Tuning a helical minibinder against a viral coil protein

The target is a coil-containing protein from Ermolyevavirinae, or possibly one domain of it. Its binding site spans a highly charged helical face and a neighboring patch of strands and loops. The binder has 72 residues and reaches the site with two helices and the loop between them.

Target sequence: MNPVEVKTKLDIVDGELKDLTLKAKVLAEQKRKLESERARLRAIQQTACDHPREARSSVMVNNEPEYFCTLCGKDF

Starting binder: SSEEERAEMRERIIERLEQMKEIITRNFERKMRQVEKNPGNADEAARKIMLEKLDEKKETELTAIDEMILAL

Structure prediction before any mutation:
């Protein structure tokens, strides 16, 4: 493969990587927005929930119990 | 040149951020395996909810780092 052919292929690859980077940026922005909206909606659910006793549960994480409501996810 | 120095610095910062992502991923995956393997976590529904909570925390931290990388 001569040097001109190599440079041409590199230019094509560089262009494709640039396009993928732009798409990744758009997707990352959309993902951040959705994560923020999910957090907002969960806060509303958790404020509205009564956390009934039968929904209160625990799971051992790193040798410590984590307590939470199984209906709304609120951590205690 | 100054431009070349900035590009080299950018690449080093990106490399460190990718290493941070690997550490975050390994730490959360370790916690999730511990949750799955602990016989005291017998309530399948509660266990599933905790695994989902841990996965979401991992995703949030990784997303924040990805945004930092893409801003460079």

Every structure and binding effect here is computed, so however plausible, none has been measured. Each mutant is made from the working design, the best so far, and compared with it. Edits always refer to binder residues.

The first mutant combines I49V and E56N, both in the second helix, and is predicted to be neutral. The smaller valine still rests against target F68 and T70. Asparagine gives up the glutamate's salt bridges to target R38 and R42 and only grazes them, suggesting that these bridges are dispensable here.

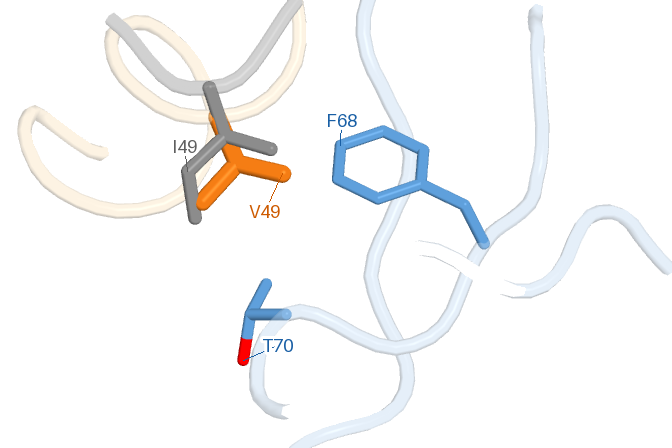
I49V beside target F68 and T70, with the old side chain in gray, the new one in orange and target residues in blue. Dashes in these pictures mark polar contacts in a single prediction; some don't hold up in repeat predictions, and the text doesn't count them.

M50Y, in the same helix, leaves predicted affinity about where it was. Methionine lies against target V59, V61, E66 and F68. Tyrosine keeps V59 and F68 and hydrogen-bonds to E66, but loses V61. Contacts around the binder's loop also shift, and the gains and losses may cancel.

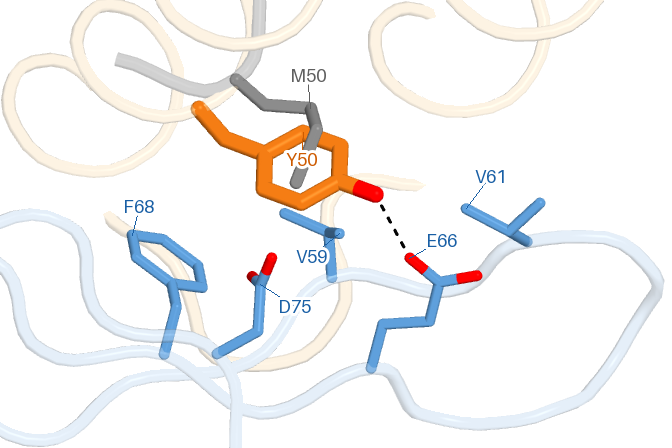
M50Y with target V59, V61, E66, F68 and D75.

With K53E, the modelled interaction gets far weaker. The binder's lysine donates a hydrogen bond to the backbone of target G73 and forms a salt bridge with target D75. Glutamate can do neither and would bring a negative charge toward D75, which may explain why the mutant cannot be placed reliably on the target.

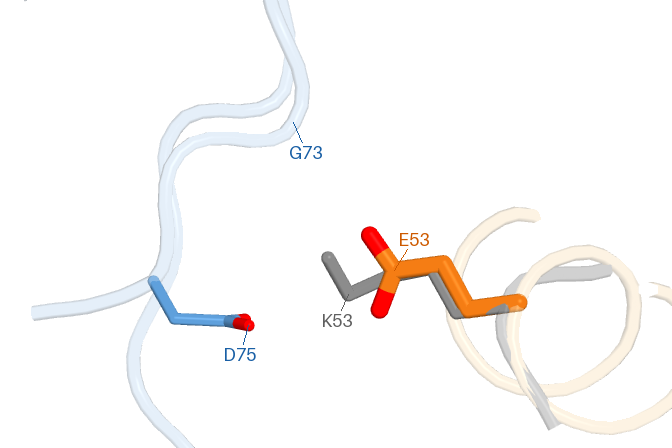
K53E laid onto the earlier design's pose, with target G73 and D75.

E67M, late in the second helix, is favored by the calculation. Glutamate forms a salt bridge with target R32, whereas methionine lies across target A28, E29 and R32. Charged residues have nonpolar stems, and covering these along with the alanine seems worth more than the ion pair. This mutant becomes the working design.

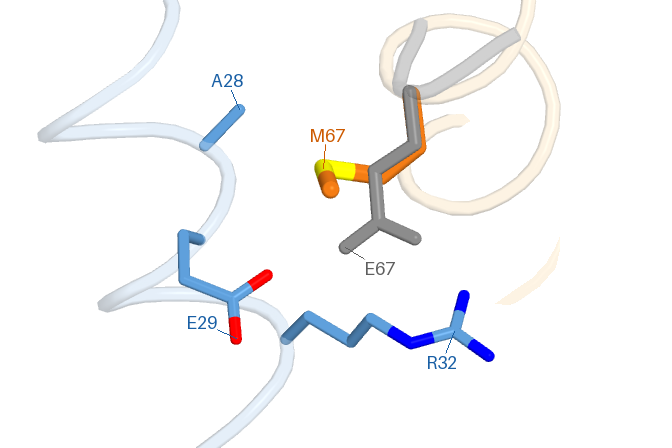
E67M with target A28, E29 and R32.

In the binder's loop, N38H is predicted to make little difference. Histidine settles against target M60, which asparagine only brushes, but the fuller contact brings no evident benefit.

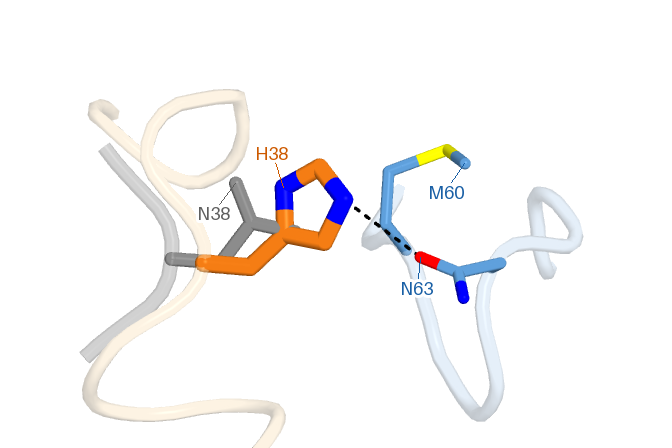
N38H with target M60 and N63.

Pairing R16I with M67E gives lower predicted affinity. Position 16, in the first helix, has no lasting target contact with either side chain. The restored glutamate regains its bridge to target R32 but leaves A28 and E29. That reverses the earlier gain and is the likely cause, although R16I could contribute.

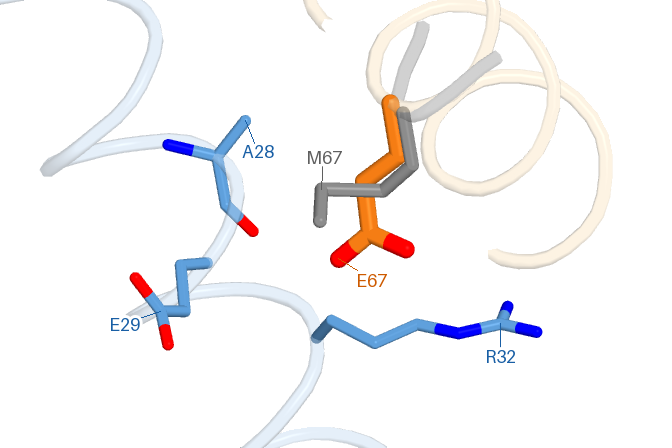
M67E with target A28, E29 and R32.

A71D, near the binder's C-terminus, is predicted to be neutral. Alanine has no consistent partner, while aspartate forms a salt bridge with target K25. An ion pair at the edge of an interface competes with water, which may be why it adds so little.

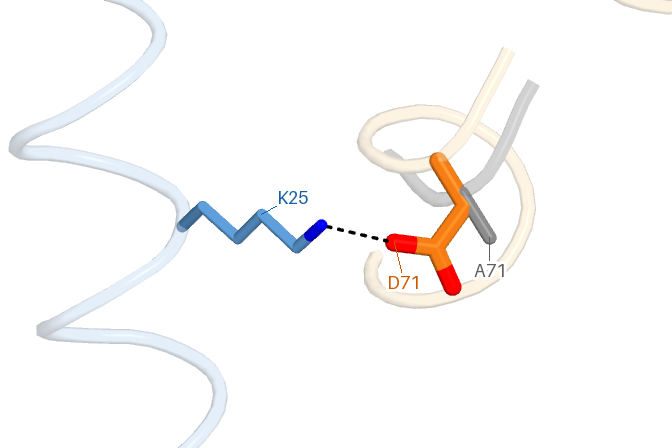
A71D with target K25.

The mutant carrying R47V and L70I, both in the second helix, is predicted to bind about as tightly as the working design. Position 47 only skims target V59 before and after. Isoleucine at 70 stays against target K25 but loses leucine's contact with A24 and a backbone hydrogen bond to K25. Elsewhere, binder N41 lets go of target V59 and M60, while binder K53 and L54 pick up target F68 and V61, perhaps in compensation.

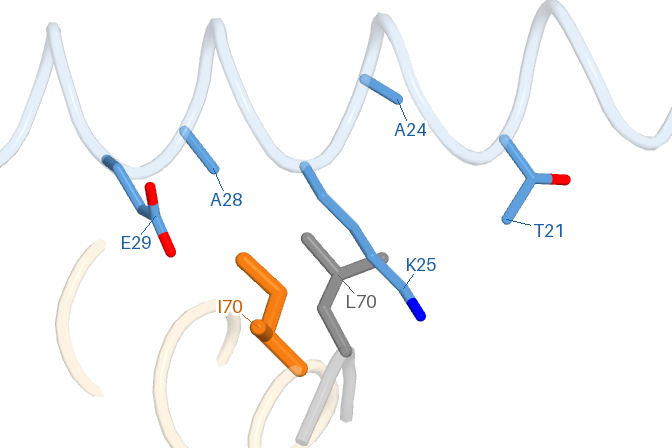
L70I with target T21, A24, K25, A28 and E29.

Q34E together with I49V is neither favored nor disfavored by the calculation. In the working design, binder Q34 in the first helix makes only a glancing contact with target N62, and glutamate loses even that. Valine again holds target F68 and T70, so isoleucine's extra carbon appears unnecessary.

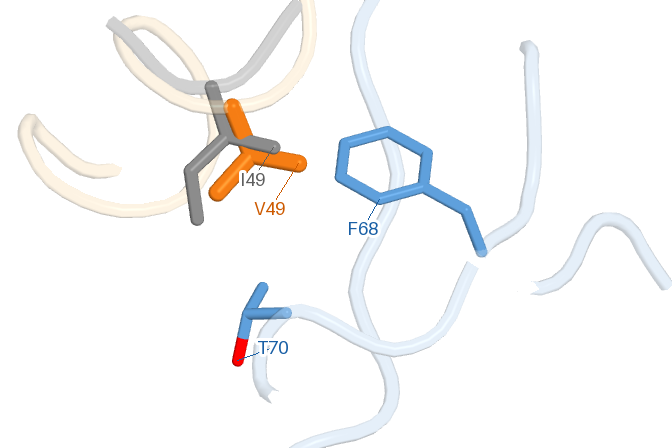
I49V with target F68 and T70.

With Q34T and R47W, the modelled interaction is again essentially unchanged. Threonine nestles against target N62 and hydrogen-bonds to its backbone, and tryptophan leans on target V59. Both are closer contacts than before, so added contact alone does not account for the outcome.

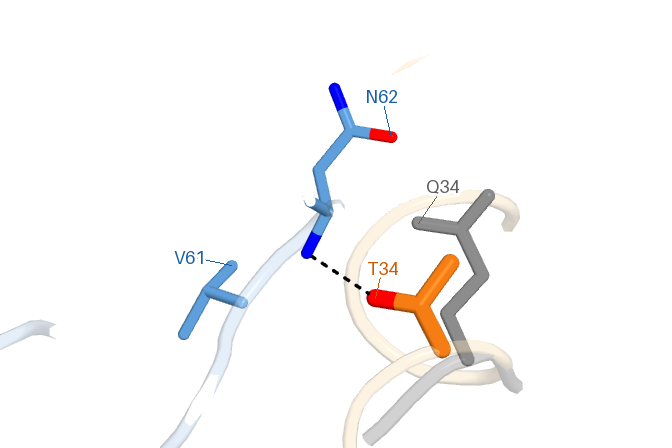
Q34T with target V61 and N62.

The combination of K31Y and E56K is predicted to be deleterious. In the first helix, tyrosine keeps the lysine's contact with target V61 and adds N62, though binder V35 loses V61. At 56, lysine replaces salt bridges to target R38 and R42 with a positive charge close to R42. Since asparagine was tolerated there, repulsion is a likelier explanation than the lost bridges, but the tyrosine may share the blame.

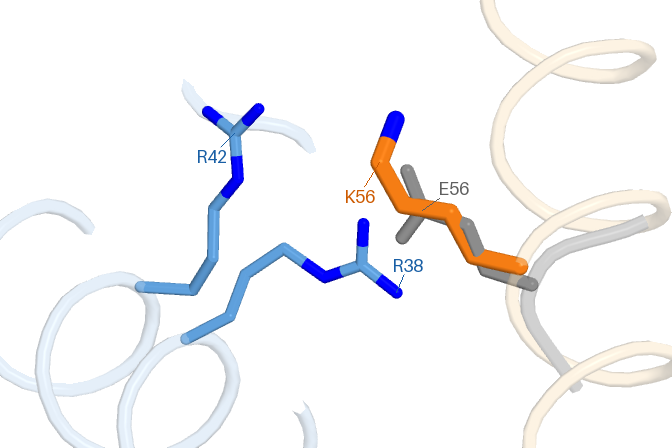
E56K with target R38 and R42.

Predicted affinity holds steady with E59A. This second-helix glutamate forms a salt bridge with target K31, and alanine merely grazes target E35. The bridge may be worth little because it holds a negative charge in the neighborhood of that acidic residue.

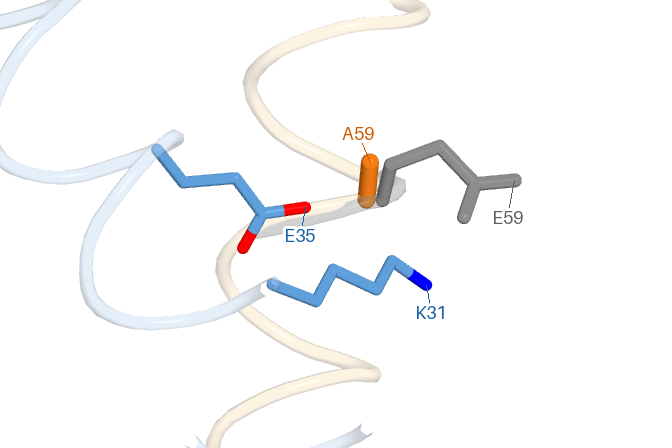
E59A with target K31 and E35.

A mutant with A46I and I49V is predicted to bind more weakly. Alanine at 46, early in the second helix, lightly touches target S57, V59 and F68. Isoleucine presses against S57, F68 and T70, while the valine at 49 now loses T70. Earlier mutants tolerated I49V, so crowding by the larger residue at 46 is a reasonable inference.

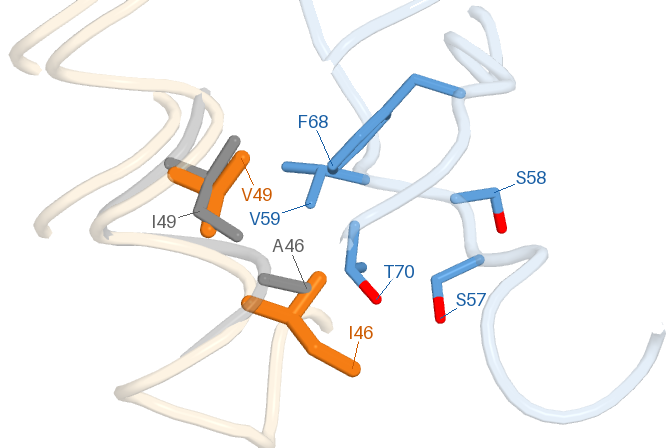
A46I and I49V with target S57, S58, V59, F68 and T70.

When I49H joins E59D, the modelled interaction gets weaker. The more polar histidine keeps target F68 but loses T70. Aspartate retains the bridge to target K31 but sits close to the like-charged E35. Binder K53 also loses its hydrogen bond to target G73, and binder T63 its hold on target E35. Either edit could be responsible.

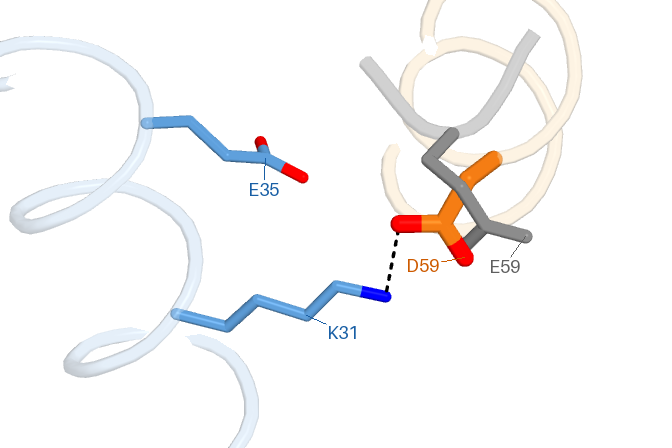
E59D with target K31 and E35.

L70V is predicted to be neutral. Like isoleucine before it, valine stays against target K25 while giving up A24 and the backbone hydrogen bond. This end of the helix seems to accept several aliphatic shapes.

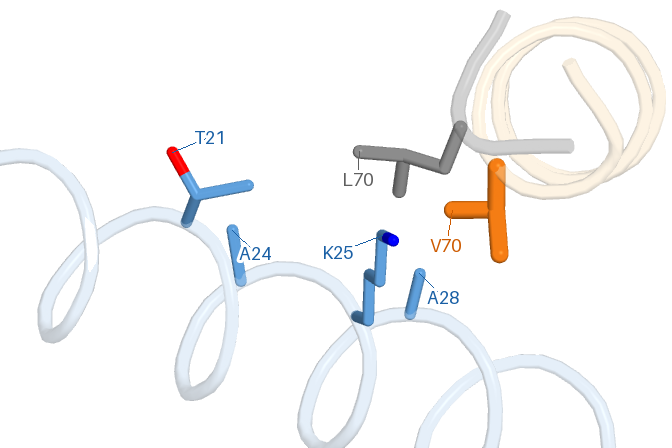
L70V with target T21, A24, K25 and A28.

Combining I49V with E52R gives higher predicted affinity. Valine keeps target F68 and T70. Glutamate at 52 has no regular partner, whereas arginine lies against target R42 despite their shared charge, as the flat ends of arginines sometimes do. Binder A46 now meets target F68, binder E56 fits closer to target R42, and binder E59 moves its salt bridge from target K31 to R38. Arginine may promote this rearrangement, but neither edit is tested alone. Both are carried forward.

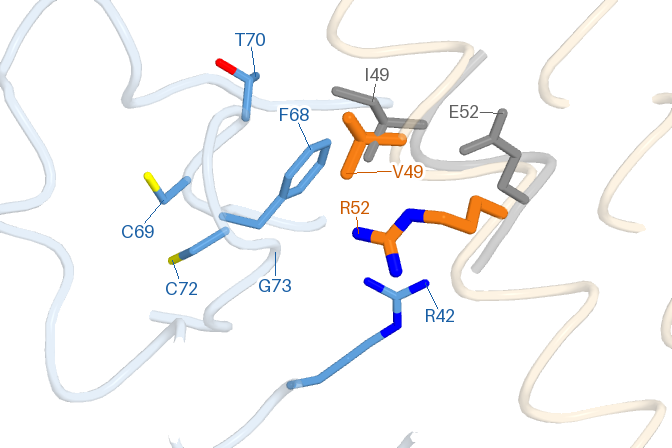
I49V and E52R with target R42, F68, C69, T70, C72 and G73.

This last mutant is the best overall. It carries I49V, E52R and E67M, and is predicted to bind far more tightly than the starting binder, with a confidently modelled interface.

Final binder: SSEEERAEMRERIIERLEQMKEIITRNFERKMRQVEKNPGNADEAARKVMLRKLDEKKETELTAIDMMILAL

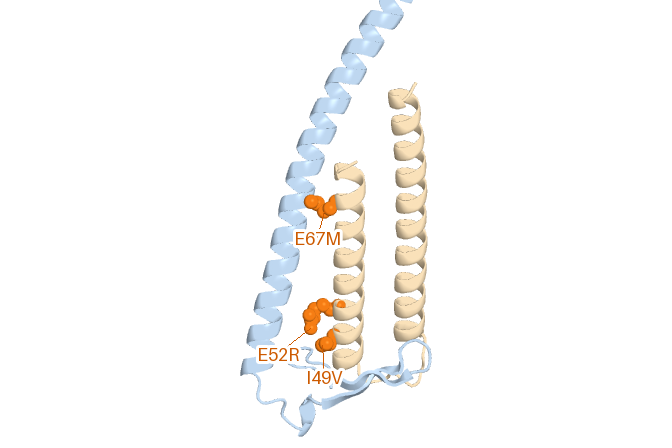
The final complex, with the target in pale blue, the binder in pale orange and side chains that differ from the start as orange spheres.

Against the target's strands and loops, the predictions favor lysine at binder position 53, facing target G73 and D75, beside a nonpolar patch. In that patch, binder V35 and M50 cover target V59 and V61, and a valine or isoleucine at 49 meets target F68 and T70, with a small residue at 46. Against the target helix, they favor methionine at 67 over target A28 and E29, and arginine at 52 near target R42, at least alongside valine at 49. Binder T63 and E56 supply polar contacts there, while positions 34, 38, 47, 70 and 71 accept the substitutions tried.

The calculations argue most strongly against glutamate at 53, and also against glutamate in place of methionine at 67. Bulk at 46, lysine at 56, and histidine at 49 with aspartate at 59 look unfavorable too, though that evidence comes only from paired edits.